# Nanobody design against PTS sorbose transporter subunit IIC

A binder at this site has to cover exposed, greasy side chains on a helix while also satisfying the polar backbone of a neighbouring strand, all without burying polar groups that lack partners. The target is PTS sorbose transporter subunit IIC from Bacillaceae, possibly a single domain of it, and the binder is a 123-residue nanobody. All structures and outcomes here are predicted, and none is measured.

Target sequence: MKVQVLKPVFAETASQLVNTASRFPETILLRKEHWVVDAKSLLGVLALSLQPGQTLEITVENGELEGIKEAFLSLDLFKKA

Starting nanobody: QVQLVESGGGLVQAGGSLRLSCAASGSIGSIDAMGWYRQAPGKERELVAAILNDGRTFYADSVKGRFTISRDNAKNTVYLQMNSLKPEDTAVYYCNFLIRIVYGGGKYLYDYWGKGTPVTVSS

Backbone model:
């Protein structure tokens, strides 16, 4: 799933993202350009330095994206690109 | 193989200070971030402080103004200066390095963890 970042993802918003990802047993990867980070890694999410207007791809390695997609979109941090 | 070794933990009275250190050894790639987590008994592990490769820092609200994260890149070492310690700071403290591995045209960021160093703050 490709999304556009709506807000800076740092501090509280990074924690919200990680907590949401942690609800799911699947491996969820955040892909920005050539960078790949586990969505459950708070340090990794901070290091991505997601800023408004950037494009992000969310992928799931072993499982269905649909439920995860809905949960991530409900955070008001992303919009479908 | 990367190994992270923490030091500097121990028992301290409330109001005291401790300085934690964590050094990476072995053959490592680029370190993109370093951080400190803590886990108190019966609680979830929480990020306490982080320092990014570009110098930006993050602190949990509960430690802001009392704790300072710093690094020495030449030594692949991260520090946590903990001042004005409270009994609520009692936990096992873990260092965390985010290390870049490049393959297949991608830049993968992986978490590496220390074994933890206990900190006890007595009232």
């Amino acid at each position: 799933m490709k999304v556009q970042v709506l807000k800076p993802v740092f501090a509280e918003t990074a924690s919200q993202l990680v907590n949401t990802a942690s609800r799911f047993p699947e491996t969820i990867l955040l892909r920005k350009e050539h960078w790949v980070v586990d969505a459950k890694s708070l340090l990794g999410v901070l290091a991505l330095s997601l800023q408004p207007g950037q494009t992000l791809e969310i992928t799931v390695e072993n499982g269905e994206l649909e439920g995860i997609k809905e949960a991530f979109l409900s955070l008001d941090l992303f919009k479908k690109a | 193989q990367v190994q992270l070794v923490e030091s500097g933990g121990g028992l301290v009275q409330a109001g005291g200070s401790l300085r934690l250190s964590c050094a990476a050894s072995g053959s490592i790639g680029s370190i993109d971030a370093m951080g400190w987590y803590r886990q108190a008994p019966g609680k979830e592990r929480e990020l306490v402080a982080a320092i990014l490769n570009d110098g930006r820092t993050f602190y949990a609200d509960s430690v802001k103004g009392r704790f300072t994260i710093s690094r020495d890149n030449a030594k692949n070492t991260v520090y946590l200066q903990m001042n004005s310690l409270k009994p609520e700071d009692t936990a096992v403290y873990y260092c965390n390095f985010l290390i870049r591995i490049v393959y297949g045209g991608g830049k993968y960021l992986y978490d590496y963890w220390g074994k933890g160093t206990p900190v006890t703050v007595s009232s």

Numbering runs sequentially along each chain and follows no antibody scheme. Substitutions are always in the binder, and each candidate is compared with the baseline, the best design up to that point.

At the start, the binder's Ala33 (CDR1), Leu47 (framework), Leu52 and Phe58 (CDR2), and Asn96 and Leu98 (CDR3) cover the target helix from Leu42 to Ala47. Further along CDR3, binder residues 107 to 109 run beside target residues His34 to Val37.

## 1. G106L

The modelled interface improves. Gly106 in CDR3 only grazes the target's His34, whereas leucine rests against both His34 and Val36. The new side chain probably buries surface that glycine leaves open. G106L enters the baseline.

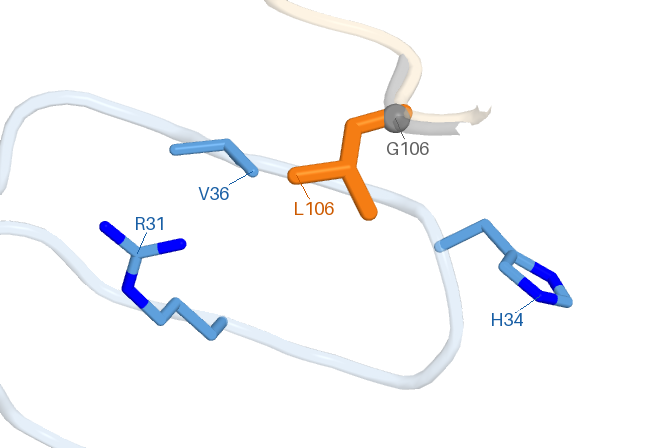
G106L near target Arg31, His34 and Val36, with the old residue in gray, the new one in orange and target residues in blue. Here and below, any dashes link polar atoms that lie close in one sampled model; the discussion ignores those that don't recur across predictions.

## 2. L52V + F58W + D111N

This candidate is much less likely to bind, by the model. In CDR2, Val52 adds a contact with target Ala47 and Trp58 adds one with target Leu42. In CDR3, Asn111 keeps the aspartate's hydrogen bond to target Ser41. The contacts do not explain the decline, though the lost charge or the bulkier ring could contribute.

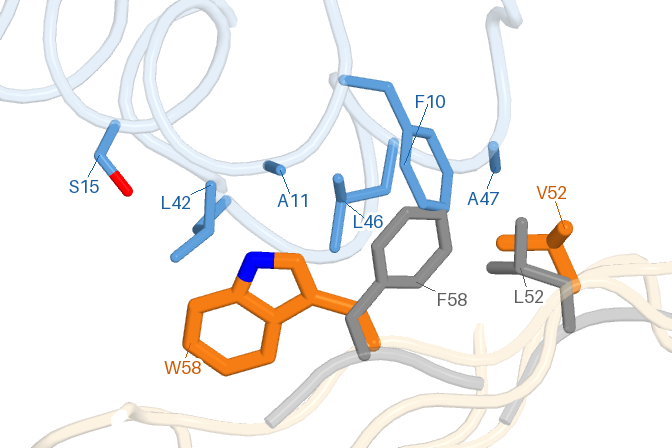
F58W and L52V with target Phe10, Ala11, Leu42, Leu46 and Ala47.

## 3. V102P + Y103V + K107P + Y110V

The modelled interface deteriorates sharply. Of these CDR3 positions, only 107 touches the target steadily. Pro107 keeps the backbone hydrogen bond with target Val36 but loses the bond with His34 and the packing on Trp35, while binder Leu106 slips off His34. Proline has no amide hydrogen to donate, a plausible cause, although the other substitutions may also distort the loop.

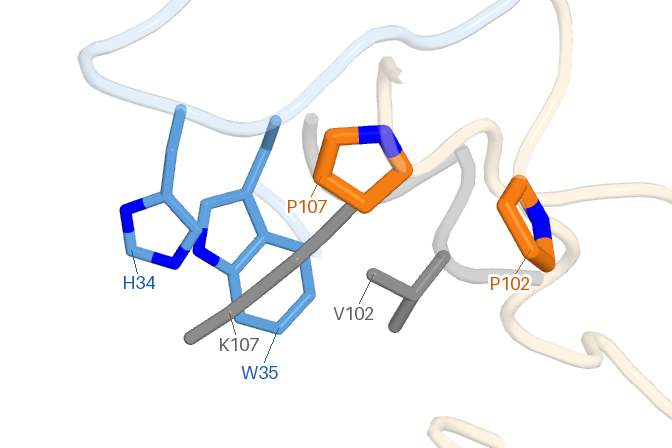
K107P and V102P with target His34 and Trp35.

## 4. A33R + F58I + N96F + R100W

By the model, binding becomes far less likely, and no reliable pose emerges. In the baseline, binder Ala33 and Asn96 both lie against target Leu43. Enlarging both may overcrowd that spot, but the four substitutions cannot be separated.

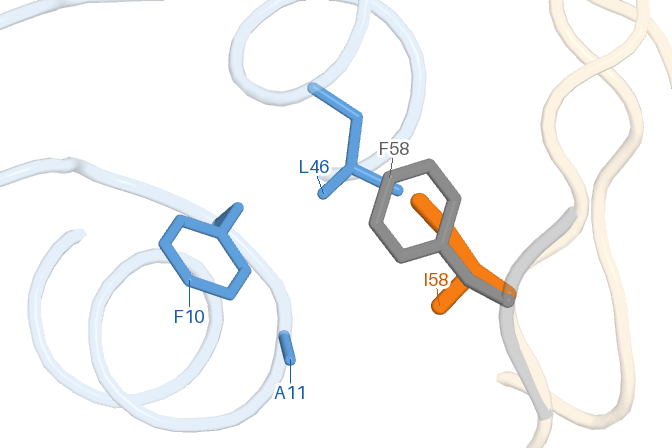
F58I laid onto the earlier design's pose, with target Phe10, Ala11 and Leu46.

## 5. F58I

On its own, this substitution leaves the modelled interface about as good as before. Phe58 spans target Phe10, Ala11 and Leu46, while isoleucine touches only Leu46. The aromatic ring appears dispensable, and F58I alone does not account for the previous result. The baseline is unchanged.

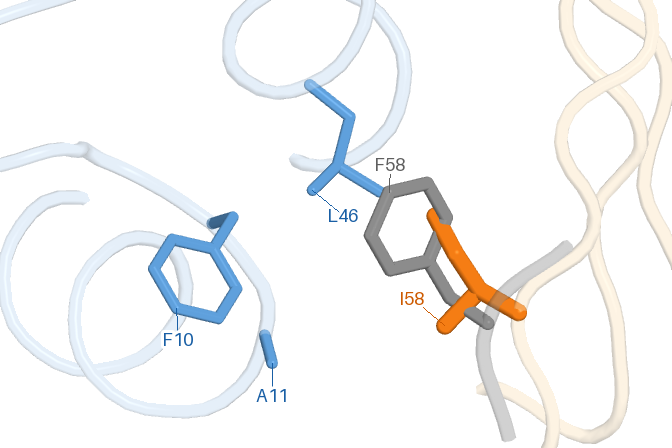
F58I with target Phe10, Ala11 and Leu46.

## 6. R56G + N96W + Y108F

The modelled interface deteriorates severely, leaving no trustworthy pose. R56G removes the CDR2 side chain that hydrogen-bonds to target Ser49, and Y108F takes the hydroxyl off a ring lying on target Val36. N96W again puts a large aromatic beside target Leu43, so crowding is a suspect.

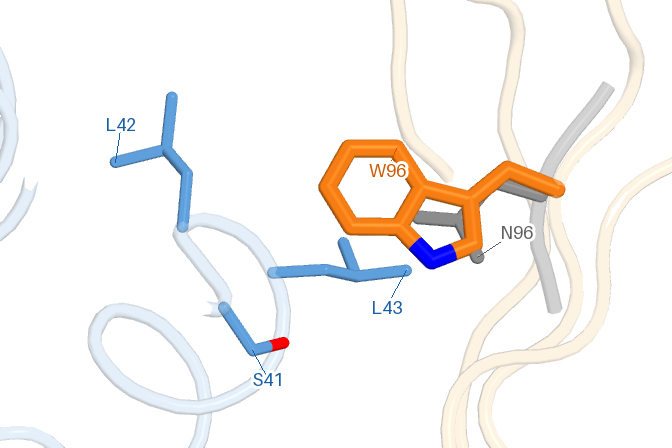
N96W with target Ser41, Leu42 and Leu43.

## 7. L106N

The model finds this candidate about as likely to bind as the baseline. Asparagine keeps the contact with target Val36 and gives up His34. This suggests that position 106 benefits from a side chain but need not be hydrophobic. Leucine stays.

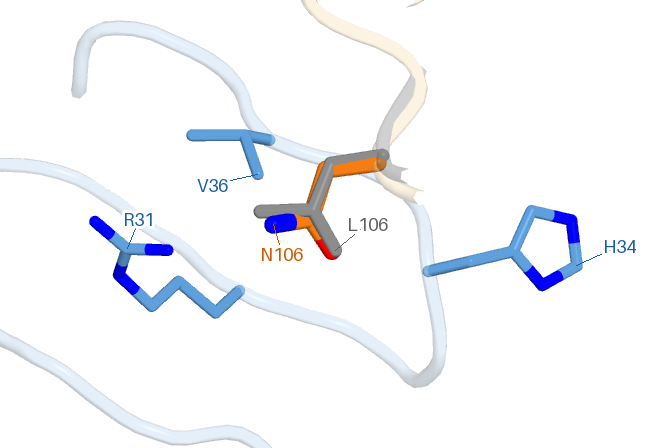
L106N with target Arg31, His34 and Val36.

## 8. L52V + F58V + L98Y + Y108F

Predicted binding is far less likely. Both valines still reach the target's Phe10 and Leu46, and Tyr98 adds a hydrogen bond to target Ser41 and a contact with Ala47. However, Phe108 shifts from target Val36 to His34, binder Leu106 leaves Val36, and the hydrogen bonds from binder Lys107 to His34 and binder Arg56 to Ser49 disappear. Gains on the helix may come at the expense of fit along the strand.

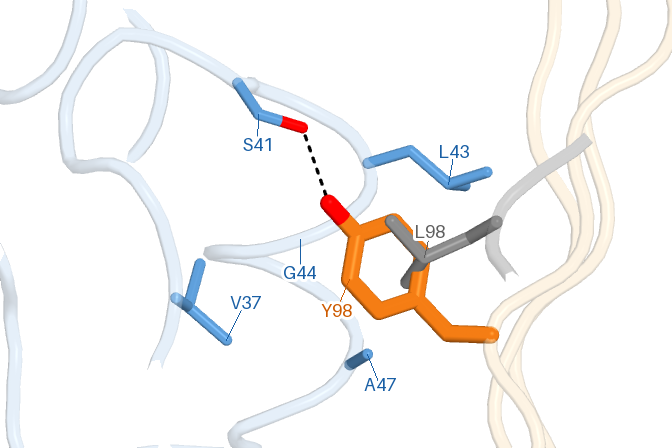
L98Y with target Val37, Ser41, Leu43, Gly44 and Ala47.

## 9. A33V + R56L + L106E

The modelled interface deteriorates. Val33 still meets target Leu43, but Leu56 cannot hydrogen-bond to target Ser49, and Glu106 retains only target Val36. Binder Leu52 and Leu98 also lose the target's Leu46 and Gly44, respectively. Despite new contacts with target Leu43 and Trp35, the helix may be less well seated.

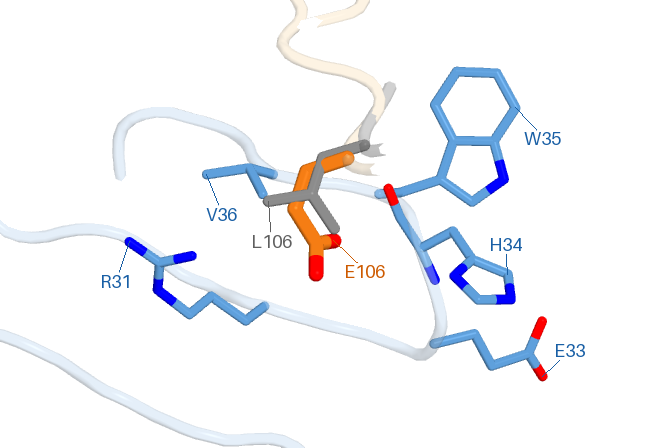
L106E with target Arg31, Glu33, His34, Trp35 and Val36.

## 10. F58I + I101R + Y110I

This candidate is more likely to bind, by the model. Ile58 now touches only target Phe10, and CDR3 positions 101 and 110 have no steady target contact before or after. Since F58I alone is neutral, the gain may involve loop shape or solvent exposure, which the contacts do not reveal. All three substitutions join the baseline.

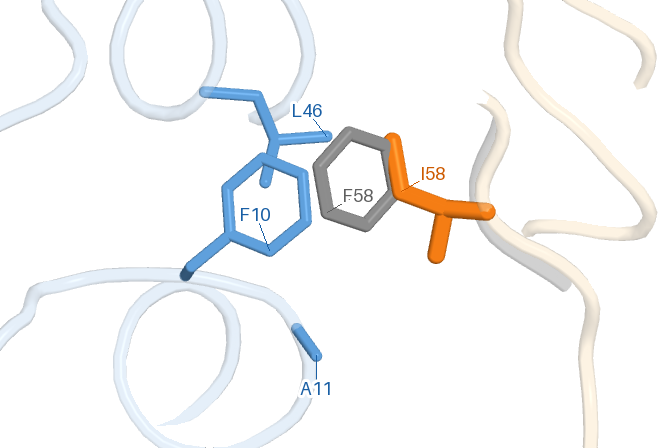
F58I with target Phe10, Ala11 and Leu46.

## 11. A33W + I58E + R100L

The model rates binding less likely. Trp33 extends from target Leu43 to Leu46 and Ala47, but Glu58 loses target Phe10, and Leu100 only brushes the target's Trp35, on which arginine rests. A carboxylate seems a poor match for the nonpolar patch facing position 58, though its share of the decline is unknown.

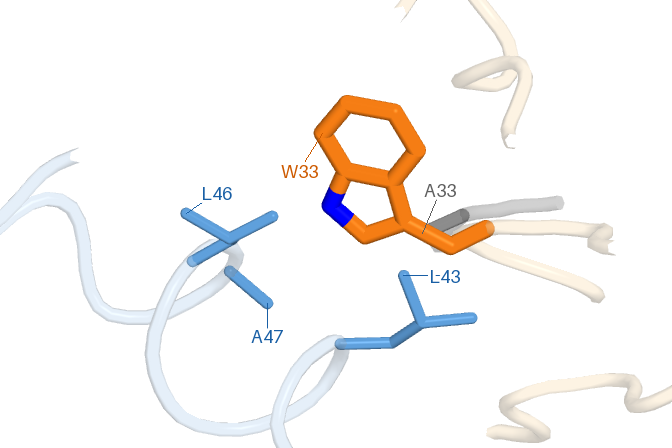
A33W with target Leu43, Leu46 and Ala47.

## 12. L106T + Y108W + D111Y

The modelled interface deteriorates greatly. Thr106 keeps target Val36 but loses His34, and Trp108 reaches beyond Val36 to target Leu29. Tyr111 lies against target Asp38 and Ser41 without the aspartate's hydrogen bond. The added aromatic surface may not repay the loss of that polar contact.

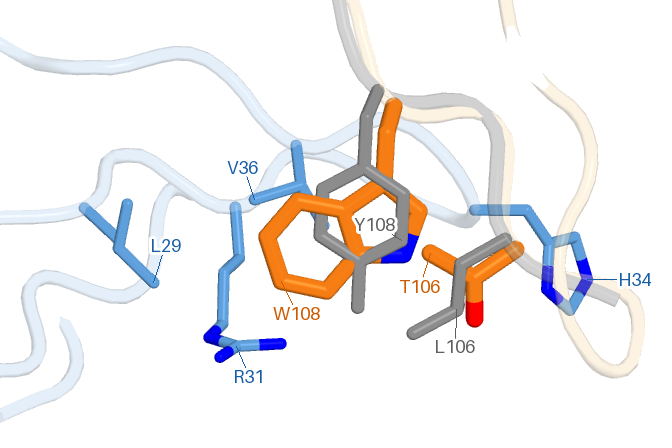
L106T and Y108W with target Leu29, Arg31, His34 and Val36.

## 13. D32S + A33G + N96Y + D111Q

Here too the candidate is far less likely to bind, by the model. In CDR1, Ser32 loses a marginal contact with target Trp35, and Gly33 no longer covers target Leu43. Tyr96 touches Leu43, and both it and Gln111 hydrogen-bond to target Ser41. Bonding to that serine is evidently not enough, and bulk at 96 or the lost charge at 111 may be costly.

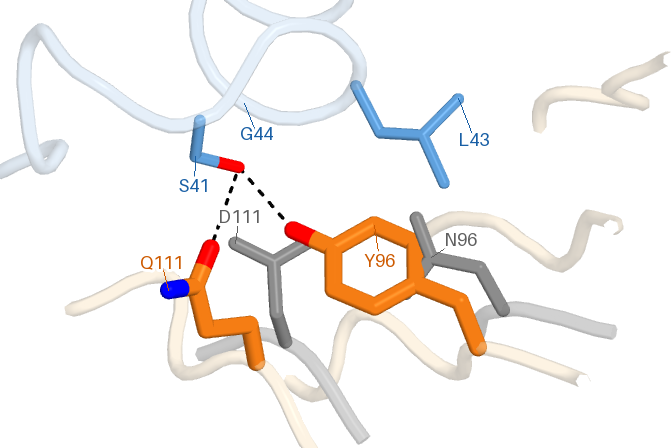
N96Y and D111Q with target Ser41, Leu43 and Gly44.

## 14. D32N + A33N + N96D + R100L

The modelled interface improves. Asn33 keeps alanine's packing on target Leu43 and adds a hydrogen bond to its backbone. Asp96, similar in size to asparagine, stays against Leu43. Asn32 grazes target Ala47 instead of Trp35, and Leu100 has little contact with Trp35. The new hydrogen bond is an attractive explanation, but no candidate isolates it. All four substitutions are carried forward.

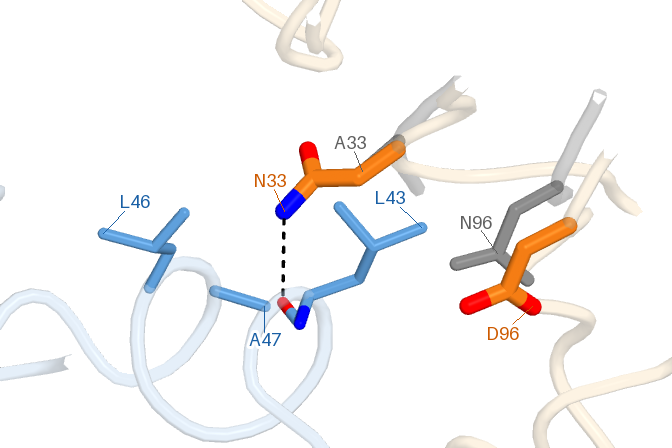
A33N and N96D with target Leu43, Leu46 and Ala47.

## 15. N33D + L98K + L106I

Binding is much less likely, by the model, which finds no dependable pose. Aspartate at 33 lacks asparagine's side-chain hydrogen-bond donor, and lysine at 98 brings a charge where leucine covers target Leu43 and Gly44. Either could disrupt binding at the helix, and the effect of Ile106 is unresolved.

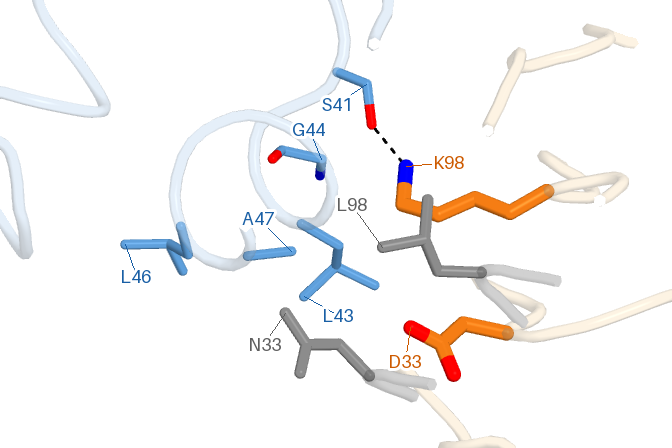
L98K and N33D with target Ser41, Leu43, Gly44, Leu46 and Ala47.

## 16. K107L

The modelled interface holds level. Like lysine, leucine makes backbone hydrogen bonds with target His34 and Val36 and lies against His34 and Trp35. The position seems to work through its backbone and aliphatic carbons, with no need for a charge. The baseline keeps lysine.

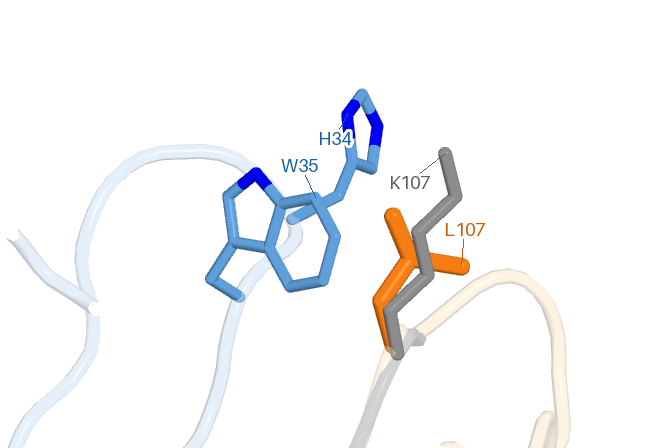
K107L with target His34 and Trp35.

## 17. G105L

The predicted likelihood of binding hardly changes. Gly105 in CDR3 skims target His34, whereas Leu105 hydrogen-bonds to it through the backbone. Binder Leu106 loses its own His34 contact, so the two effects may cancel. Glycine is retained.

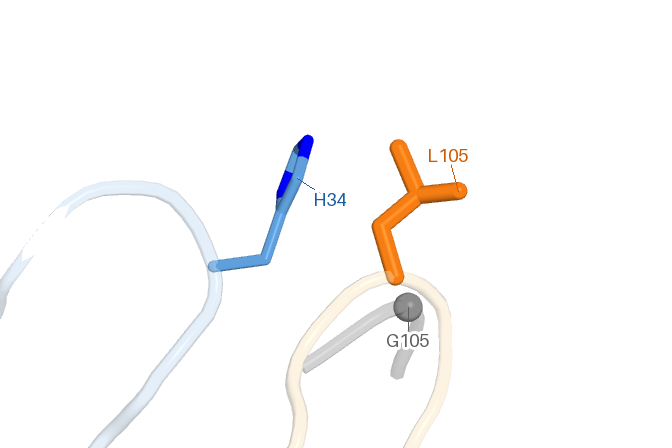
G105L with target His34.

## 18. D96W + L106V + K107R + Y108M

The modelled interface deteriorates markedly. Trp96 spreads from target Leu43 onto Ser41 and Leu42. Val106 and Arg107 stop packing on target His34, although the backbone bonds at 107 persist and Met108 still meets target Val36. A large ring at 96 again accompanies a steep decline, but thinner coverage of His34 may contribute.

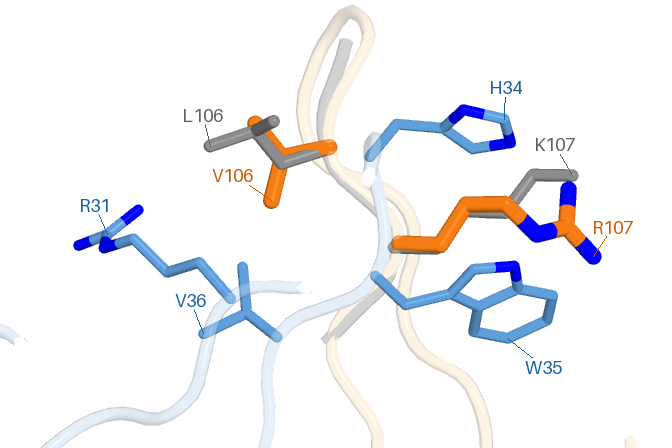
K107R and L106V with target Arg31, His34, Trp35 and Val36.

## 19. Y108S + L109R + D111S

This candidate is far less likely to bind, by the model, and its pose is uncertain. Ser108 removes the ring over target Val36, Arg109 puts a charge where leucine nestles against target Trp35 and Val37, and Ser111 shortens the partner of target Ser41. Together they probably undermine CDR3's hold on the strand.

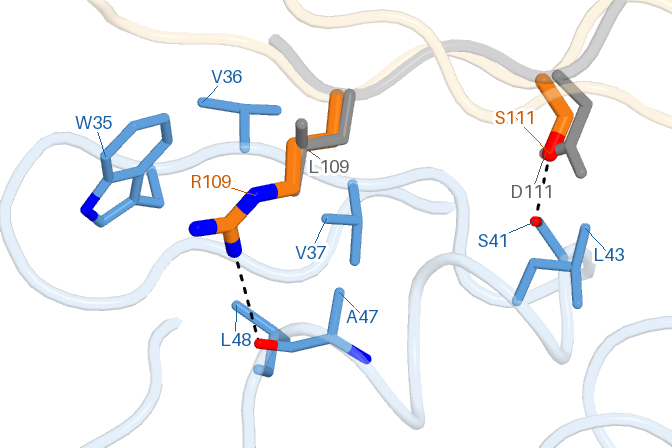
L109R and D111S with target Trp35, Val36, Val37, Ser41 and Leu43.

## The final design and what the target wants

The best design is candidate 14, which carries D32N + A33N + F58I + N96D + R100L + I101R + G106L + Y110I. By the model, it is far more likely to bind than the starting nanobody, and its interface is predicted with confidence.

Final nanobody: QVQLVESGGGLVQAGGSLRLSCAASGSIGSINNMGWYRQAPGKERELVAAILNDGRTIYADSVKGRFTISRDNAKNTVYLQMNSLKPEDTAVYYCDFLILRVYGGLKYLIDYWGKGTPVTVSS

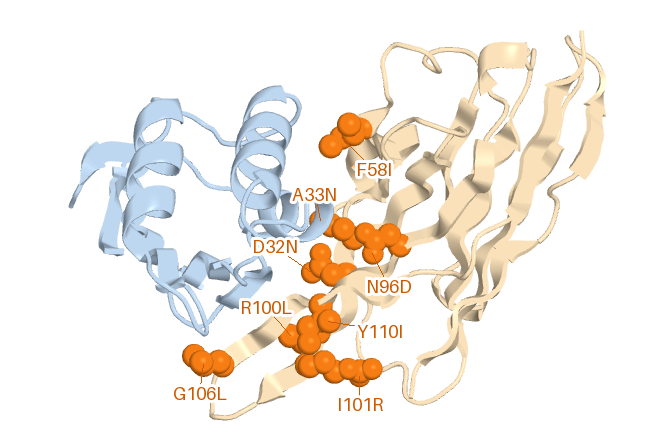
The final complex, with the target in pale blue, the binder in pale orange and side chains that differ from the start as orange spheres.

Along the target's strand, the predictions favor backbone pairing from binder positions 107 and 109, with Leu109 against Trp35 and Val37 and Tyr108 over Val36. Lysine and leucine serve equally at 107, while proline is best avoided. Position 106 does better with leucine or asparagine reaching target Val36 than with glycine, and G106L is the only gain traced to a single substitution.

Around target Leu43, the predictions favor modest side chains: Asn33 bonding to the backbone, aspartate or asparagine at 96, and leucine at 98. Binder Leu47 covers target Leu42, while Leu52 and a hydrophobic residue at 58, either isoleucine or phenylalanine, cover Phe10 and Leu46. Binder Asp111 is worth keeping opposite target Ser41.

Every candidate that replaces Asp111 or puts an aromatic at 96 fares far worse, and those with a charge at 58, 98 or 109 also decline. These warnings all come from combined substitutions, so the individual causes remain inferences. Extra contacts from bulky side chains are, by themselves, a poor guide to predicted binding at this site.